# Nanobody recognition of a winged helix-turn-helix regulator

A protein surface that mixes aliphatic and polar groups poses a double problem: a binder must cover the hydrocarbon while replacing the hydrogen bonds that displaced water once supplied. The target here, a winged helix-turn-helix transcriptional regulator from Roseobacteraceae, presents such a surface. All structures and binding changes described below are computational predictions, not observations.

Target sequence: MSTDQTIARSFNALAHPRRVRLFRLLIETPERGTSVTALQIATGFEKAALLHHLTVMERAGLITRRRRGSSVAQAITPGPLAAAMAEVTSLTRSATPAVRAV

Starting nanobody: QVQLQESGGGLVQAGGSLRLSCAASGNISSIYGIGWYRQAPGKEREFVAGIFGGNTHNADSVKGRFTISRDNAKNTVYLQMNSLKPEDTAVYYCAAVLSGAIDAYWGQGTQVTVSS

Predicted starting complex, target first:
């Protein structure tokens, strides 16, 4: 996957209001993660829609899923998104040198 | 450790109402949210309604008919079920999600049967 594709996928992970809402919930328990049941209770999303959005986030590397007993926990792994944001910020900073001098 | 006890199930005619209760005991201070699920014979357990941080959510199939509410003094969550239909027939389970926990704790379930 190219660098451009990696950046695009990272930003796409949050390019939906429901995924932003899921992200806000998931960062509250970043180390232990959050189960599908907990996310359903918190959002009311239908299971198929919830699983679709989680899959988009997982493919972008924004979450990692772990099976624990009979349940699956979703844990934030923000590294790829943070790296994509840093690269875009760096490019923007190069275009406006006065901001960078601060 | 949390224990959940459902009650209020029974037999009711179509168009009728029931109120389910889910009483929580044990380490209740760590409960994040509580929801109701149901499972009809031969089907997967499905979400019905939930309350999390003071916000309520209902599944589309029960919107306008079911209302979830909480009595903090009694550590009890209620599911008011109105305009019941035969397709609402199921075992209804209460589920609690604890702070810092990955899994839910489940009650034993209560049978709701809606006759036509």
């Amino acid at each position: 996957m190219s660098t451009d594709q990696t950046i695009a996928r990272s930003f796409n992970a949050l390019a939906h209001p429901r995924r932003v809402r899921l992200f806000r919930l998931l960062i509250e328990t970043p180390e232990r993660g959050t189960s599908v049941t907990a996310l359903q209770i918190a959002t009311g999303f239908e299971k198929a829609a919830l699983l679709h959005h989680l899959t988009v986030m997982e493919r972008a590397g924004l979450i990692t899923r772990r099976r624990r007993g009979s349940s699956v926990a979703q844990a934030i792994t923000p590294g790829p998104l943070a790296a994509a944001m840093a690269e875009v910020t760096s490019l923007t900073r190069s275009a406006t040198p006065a901001v960078r001098a601060v | 450790q949390v224990q959940l006890q459902e009650s209020g199930g029974g037999l009711v005619q179509a168009g009728g109402s029931l109120r389910l209760s889910c009483a929580a005991s044990g380490n209740i201070s760590s409960i994040y949210g509580i929801g109701w699920y149901r499972q009809a014979p031969g089907k997967e357990r499905e979400f019905v309604a939930g309350i999390f941080g003071g916000n309520t959510h209902n599944a589309d199939s029960v919107k306008g008919r079911f209302t979830i509410s909480r009595d903090n003094a009694k550590n009890t969550v209620y599911l008011q079920m109105n305009s019941l239909k035969p397709e609402d027939t199921a075992v209804y389970y209460c589920a609690a999600v604890l702070s810092g926990a990955i899994d839910a704790y489940w009650g034993q379930g209560t049978q709701v049967t809606v006759s036509s």

Numbering is sequential along each chain, without an antibody scheme. Residues belong to the nanobody unless attributed to the target.

Initially, framework residues Y37 and F47 rest on the target helix bearing Q40 and I41. In CDR2, F52 meets target L25, I41 and A42, while H57 hydrogen-bonds to target R21 and the backbone of A42 and T43. In CDR3, V97 covers target A38 and I41, and I102 reaches target R32 and R68. Each round mutates the best design so far, the incumbent, and is judged against it.

## 1. Y32I and F52Y

Should Y32I and F52Y be made, recognition of the target is predicted to improve. Position 32, in CDR1, has no persistent contact before or after. Y52 retains the phenylalanine's packing against target L25, I41 and A42 while adding a hydroxyl, and I102 gains a backbone-to-backbone hydrogen bond with target S35. That bond may contribute, but neither mutation can be credited separately. Both enter the incumbent.

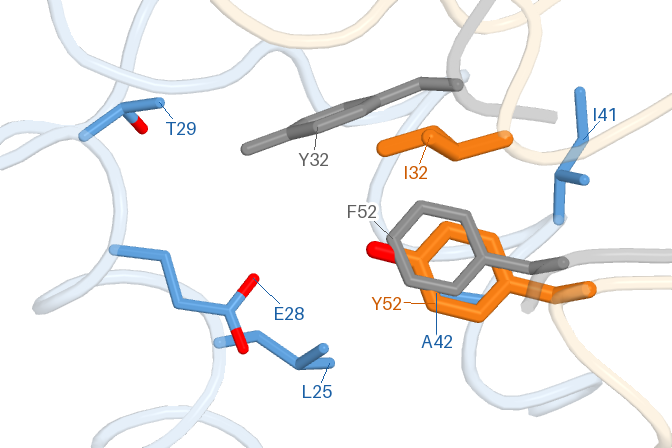
F52Y and Y32I with target L25, E28, T29, I41 and A42; old side chains are gray, new ones orange and target residues blue. Here and below, any dashes link polar atoms that lie close in one sampled model; the text goes by what most predictions agree on, which may be fewer bonds.

## 2. G33A and G100N

The predicted effect of G33A and G100N on binding is a reduction. A33, in CDR1, only grazes target I41, as glycine did. In CDR3, N100 replaces faint contacts with target T29 and R32 by a hydrogen bond from its backbone to R32, and I102 gains packing on target S35. These contacts do not explain the decline, and the pair is discarded.

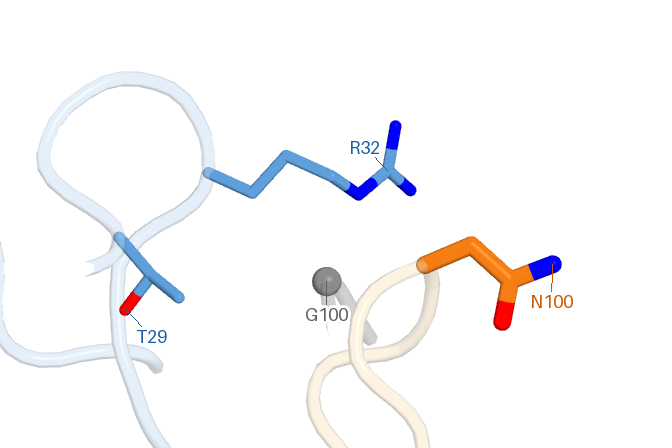
G100N with target T29 and R32.

## 3. Y52S, G100L, A101I and D103T

Upon Y52S, G100L, A101I and D103T, the modelled complex forms far less readily. Serine scarcely reaches target I41 and A42 and leaves L25 behind, while the new aliphatic side chains at 100 and 101 find little to cover. T103 lacks the aspartate's hydrogen bonds to target S35 and S71, and I102 loses its backbone pairing. Lost packing and lost polar bonds probably both contribute.

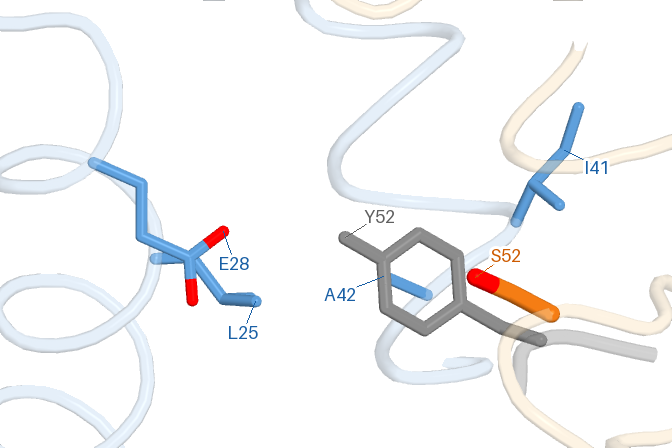
Y52S with target L25, E28, I41 and A42.

## 4. V97I and D103P

In silico, V97I and D103P should lower affinity. I97 covers the same target residues as valine, A38 and I41. Proline gives up the bonds from position 103 to target S35 and S71, and the neighbouring I102 again loses its backbone pairing. The missing carboxylate and proline's constraint on the loop are plausible causes.

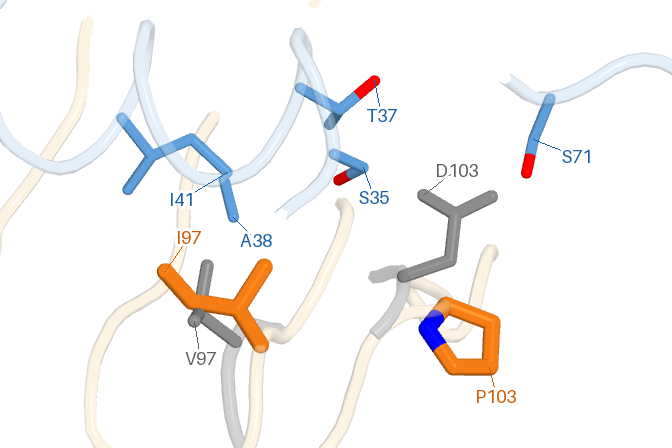
V97I and D103P with target S35, T37, A38, I41 and S71.

## 5. G33Y and I102T

For G33Y and I102T, the model expects binding to fall sharply. No reliable pose emerges, so only the former contacts can be read. G33 lay close to target I41, where a ring may not fit. I102 packed against target R32, R68 and A73, which the shorter, more polar threonine might cover poorly.

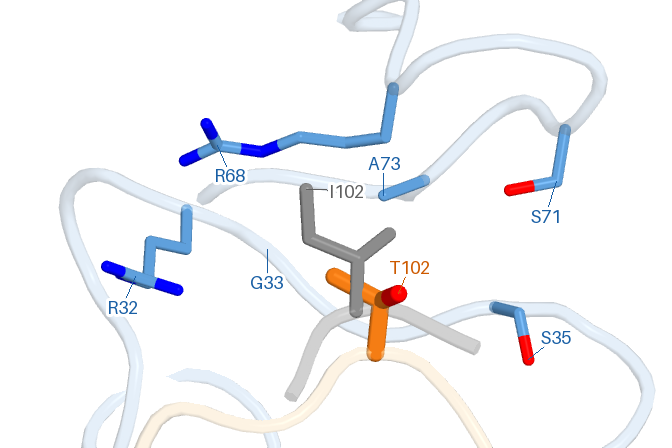
I102T with target R32, G33, S35, R68, S71 and A73.

## 6. I34P and D103Y

On this prediction, I34P and D103Y would make binding much weaker. The variant cannot be placed with confidence. I34 hardly touched target I41, but proline removes a backbone NH and could distort the strand leaving CDR1. Tyrosine meanwhile replaces the carboxylate that bonded to target S35 and S71.

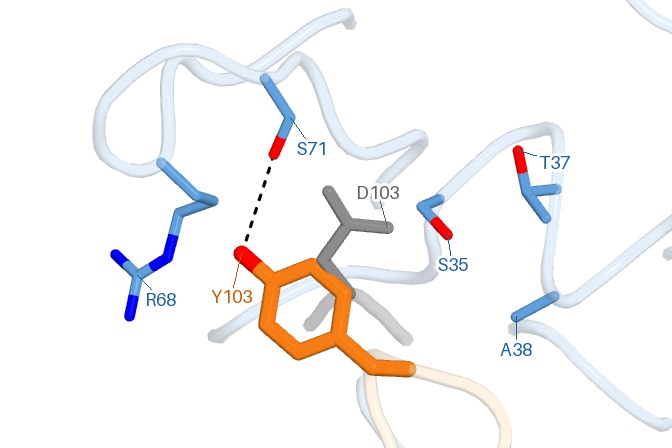
D103Y with target S35, T37, A38, R68 and S71.

## 7. I34L, V97T, I102V and D103Y

Should I34L, V97T, I102V and D103Y be made, predicted recognition deteriorates greatly. L34 remains marginal, while T97 adds a bond to the backbone of target A38 and packing on A42. V102 keeps its backbone bonds but trades target R68 and A73 for G33, and Y103 rests on target S35 without the aspartate's hydrogen bonds. Y52 gains contact with target T43, yet both Y37 and F47 lose packing, suggesting a shifted, poorer fit.

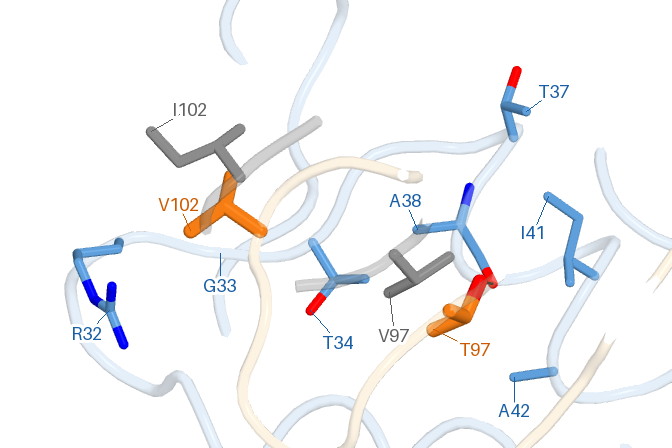
I102V and V97T with target R32, G33, T34, T37, A38, I41 and A42.

## 8. V97M, S99R, G100N and A104P

The computed effect of V97M, S99R, G100N and A104P on binding is an improvement. Flexible M97 extends the packing on target A38 and I41 to A42. P104 lies against target T37, A38 and I41, where alanine made only glancing contacts. The backbones of R99 and A101 bond to target R32, which N100 merely brushes, and I102 adds target T34 and S35, although F47 loses I41. Fuller coverage of the helix plausibly helps, and all four mutations are carried forward.

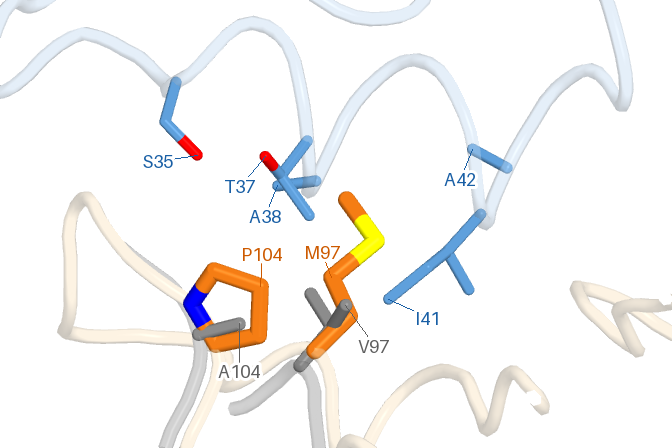
V97M and A104P with target S35, T37, A38, I41 and A42.

## 9. Y52W and M97W

Upon Y52W and M97W, the complex is predicted to form much less readily, with no dependable pose. In the incumbent, Y52 packs on target L25 and A42 and hydrogen-bonds to target E28, while M97 also reaches A42. Two rigid indoles may crowd this shared surface, and the tyrosine hydroxyl is sacrificed.

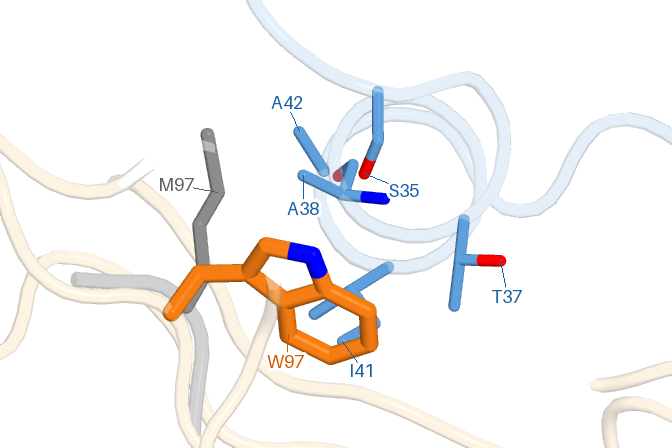
M97W laid onto the earlier design's pose, with target S35, T37, A38, I41 and A42.

## 10. G33Y and Y52M

In silico, G33Y and Y52M should lower affinity severely. The binding geometry is uncertain. Methionine is hydrophobic enough for target L25 and A42 but cannot reproduce the hydroxyl's bond to target E28, and tyrosine at 33 again brings bulk close to target I41.

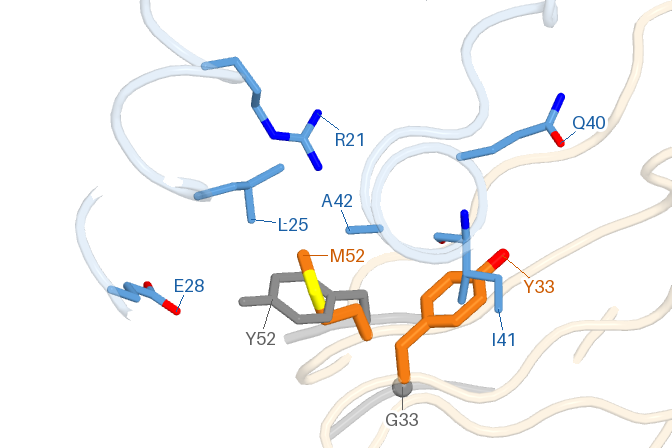
Y52M and G33Y laid onto the earlier design's pose, with target R21, L25, E28, Q40, I41 and A42.

## 11. G33I, I51F, L98W and P104I

For G33I, I51F, L98W and P104I, the model expects binding to fall steeply. I33 gains packing on target A38 and I41, but I104 loses I41, M97 loses target A42 and Y37 loses packing on target Q40. F51 stays peripheral, and W98 makes no lasting contact. Although F47 regains target I41, the added bulk seems to displace existing contacts.

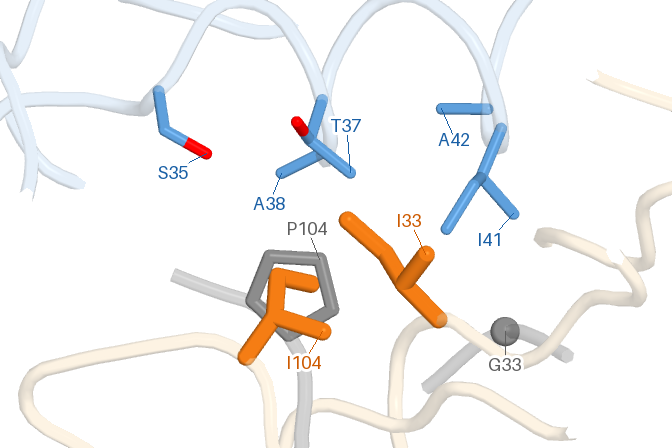
P104I and G33I with target S35, T37, A38, I41 and A42.

## 12. G33Y and N100M

On this prediction, G33Y and N100M would make binding far weaker. Once more, no credible pose results. N100 only skimmed target R32, so its replacement removes little direct contact. Tyrosine at 33 has now accompanied the same result with three different partners, making crowding near target I41 the likelier explanation.

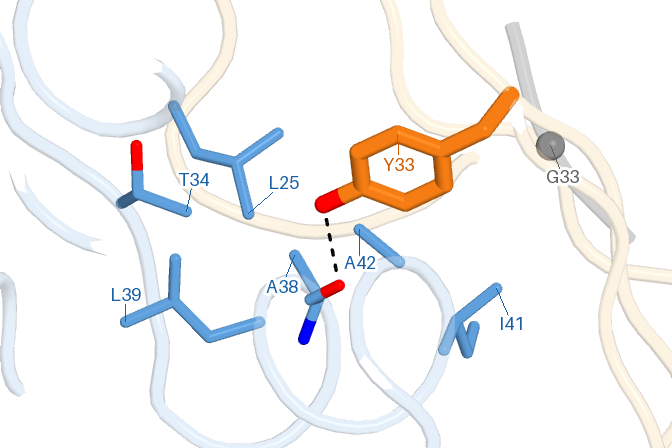
G33Y with target L25, T34, A38, L39, I41 and A42.

## 13. G50H and M97Q

Should G50H and M97Q be made, recognition is expected to deteriorate markedly, and the pose is unresolved. Histidine adds a ring in CDR2 where glycine just reached target I41. Glutamine approximates methionine's length but offers an amide to nonpolar target A38, I41 and A42. Either crowding or unsatisfied polarity could be responsible.

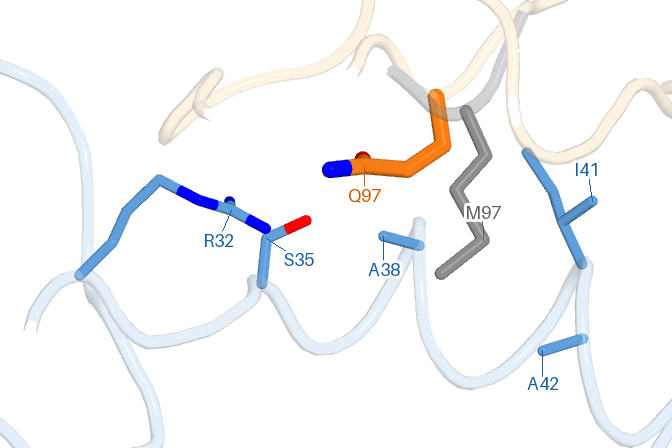
M97Q laid onto the earlier design's pose, with target R32, S35, A38, I41 and A42.

## 14. G33A and N100D

The modelled effect of G33A and N100D on binding is an improvement. The methyl of A33 packs on target I41 and A42, whereas D100, like asparagine, only grazes target R32. M97 shifts from target A42 to T34. R99 forms a salt bridge with target E28, on which I32 now packs, while the backbone bonds from R99 and A101 to target R32 disappear. G33A did not pack this way in round 2, so any benefit probably depends on the surrounding residues. Both mutations join the incumbent.

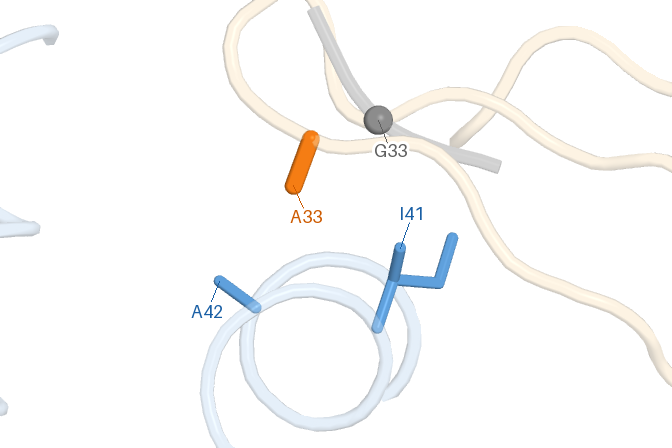
G33A with target I41 and A42.

## 15. M97A and A101E

Upon M97A and A101E, the computed complex forms far less readily. Methionine spanned target L25, T34 and A38, but alanine retains only A38. E101 stays marginal and makes no salt bridge with nearby target R32. I32, I102 and P104 each lose a contact, although H57 regains its bond to target R21. Shortening residue 97 probably leaves the interface underfilled.

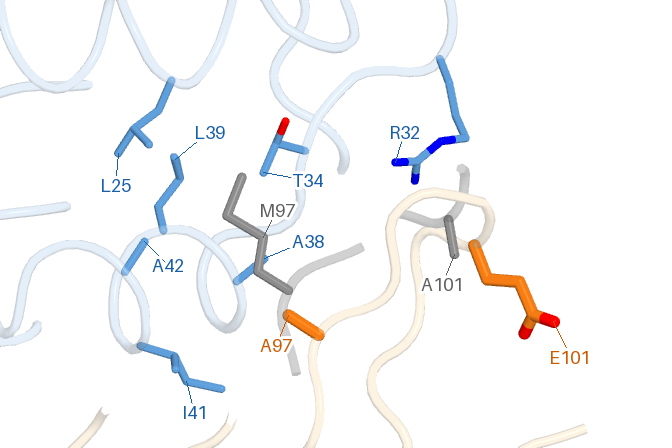
M97A and A101E with target L25, R32, T34, A38, L39, I41 and A42.

## 16. I32N, A95Y, R99K and P104Q

In silico, I32N, A95Y, R99K and P104Q should lower affinity greatly. Without a trustworthy pose, the causes remain conjectural. Both residues that engaged target E28, I32 and R99, are altered, though lysine preserves the charge. Tyrosine adds bulk near target I41, and polar glutamine replaces the proline that covered target T37, A38 and I41.

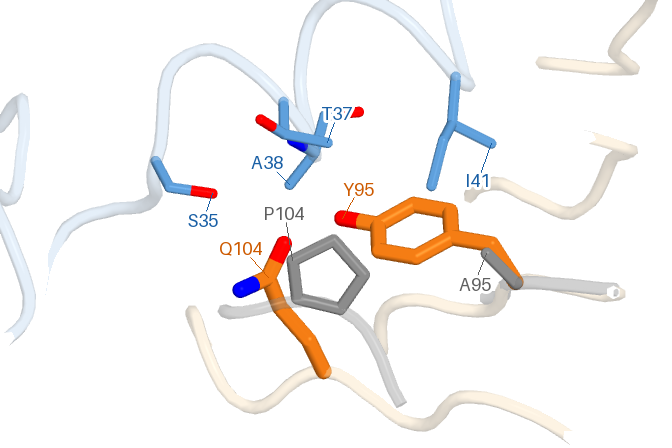
P104Q and A95Y laid onto the earlier design's pose, with target S35, T37, A38 and I41.

## 17. R99G and P104Y

For R99G and P104Y, the model expects binding to fall substantially and finds no convincing arrangement. Glycine cannot form the salt bridge with target E28, and tyrosine may be too large for proline's place on the target helix. Together they could also loosen CDR3.

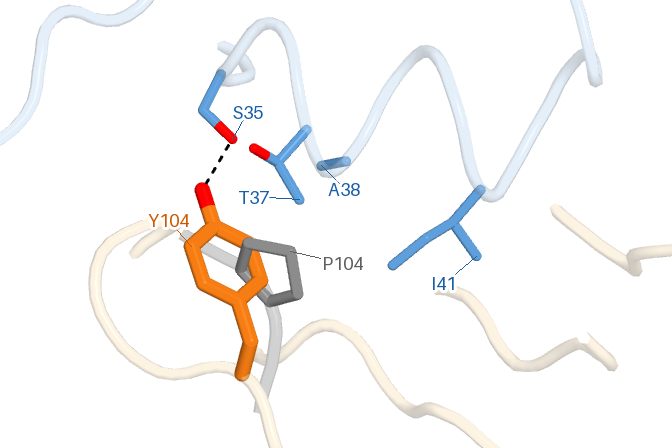
P104Y with target S35, T37, A38 and I41.

## 18. I102Q and D103G

On this prediction, I102Q and D103G would make binding weaker. Q102 preserves the backbone pairing with target S35 and adds a bond to the backbone of target R32, but loses packing on target T34, S35 and R68. G103 forfeits the bond to target S71, and P104 loses target A38. The new hydrogen bond apparently cannot compensate.

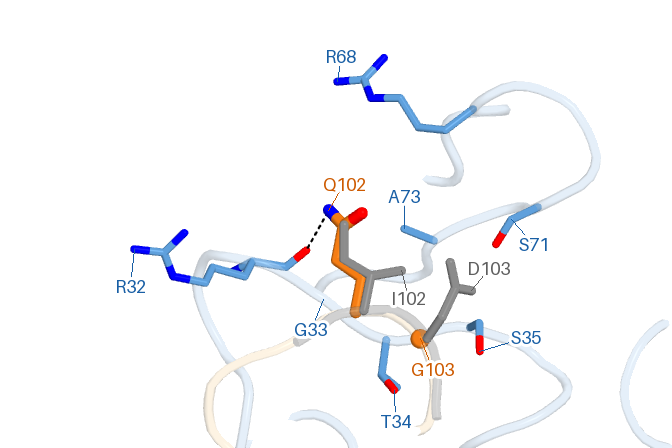
I102Q and D103G with target R32, G33, T34, S35, R68, S71 and A73.

## What the predictions favor

The best design overall comes from round 14 and carries Y32I, G33A, F52Y, V97M, S99R, G100D and A104P. It has a confidently modelled interface and is predicted to bind far better than the starting nanobody.

Final nanobody: QVQLQESGGGLVQAGGSLRLSCAASGNISSIIAIGWYRQAPGKEREFVAGIYGGNTHNADSVKGRFTISRDNAKNTVYLQMNSLKPEDTAVYYCAAMLRDAIDPYWGQGTQVTVSS

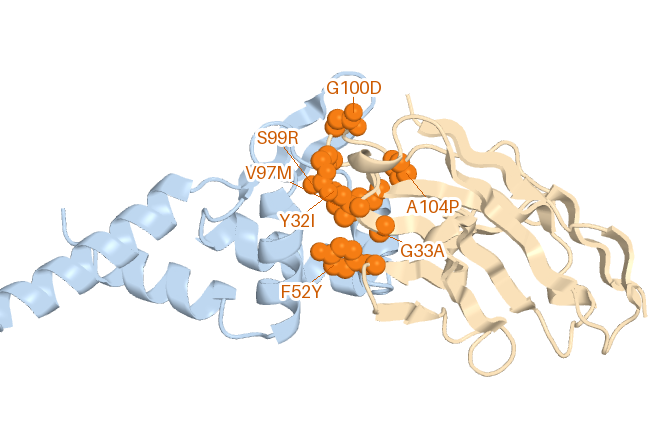
The whole final complex, with the target pale blue, the binder pale orange and side chains that differ from the start as orange spheres.

Because mutations always came in groups, individual preferences are inferences. The predictions favor close, nonpolar coverage of target L25, A38, I41 and A42, supplied by a small alanine at 33, a flexible methionine at 97, a compact proline at 104 and an aromatic ring at 52. Y37, F47, H57 and W106 complete the contact along the target helix.

At the polar margin, target E28 is well matched by the Y52 hydroxyl and the positive charge of R99. Position 102 favors isoleucine, which packs from target R32 to R68 and A73 while its backbone pairs with target S35. Position 103 favors aspartate, which bonds to target S71; every variant replacing it fares worse. The proximity of D60 to the like-charged target E46 remains untested.

The predictions argue against large side chains crowding target I41, especially tyrosine at 33, and against truncation at 52 or 97. They also disfavor exchanging the nonpolar contacts at 97, 102 and 104 for polar ones, even where a new hydrogen bond appears.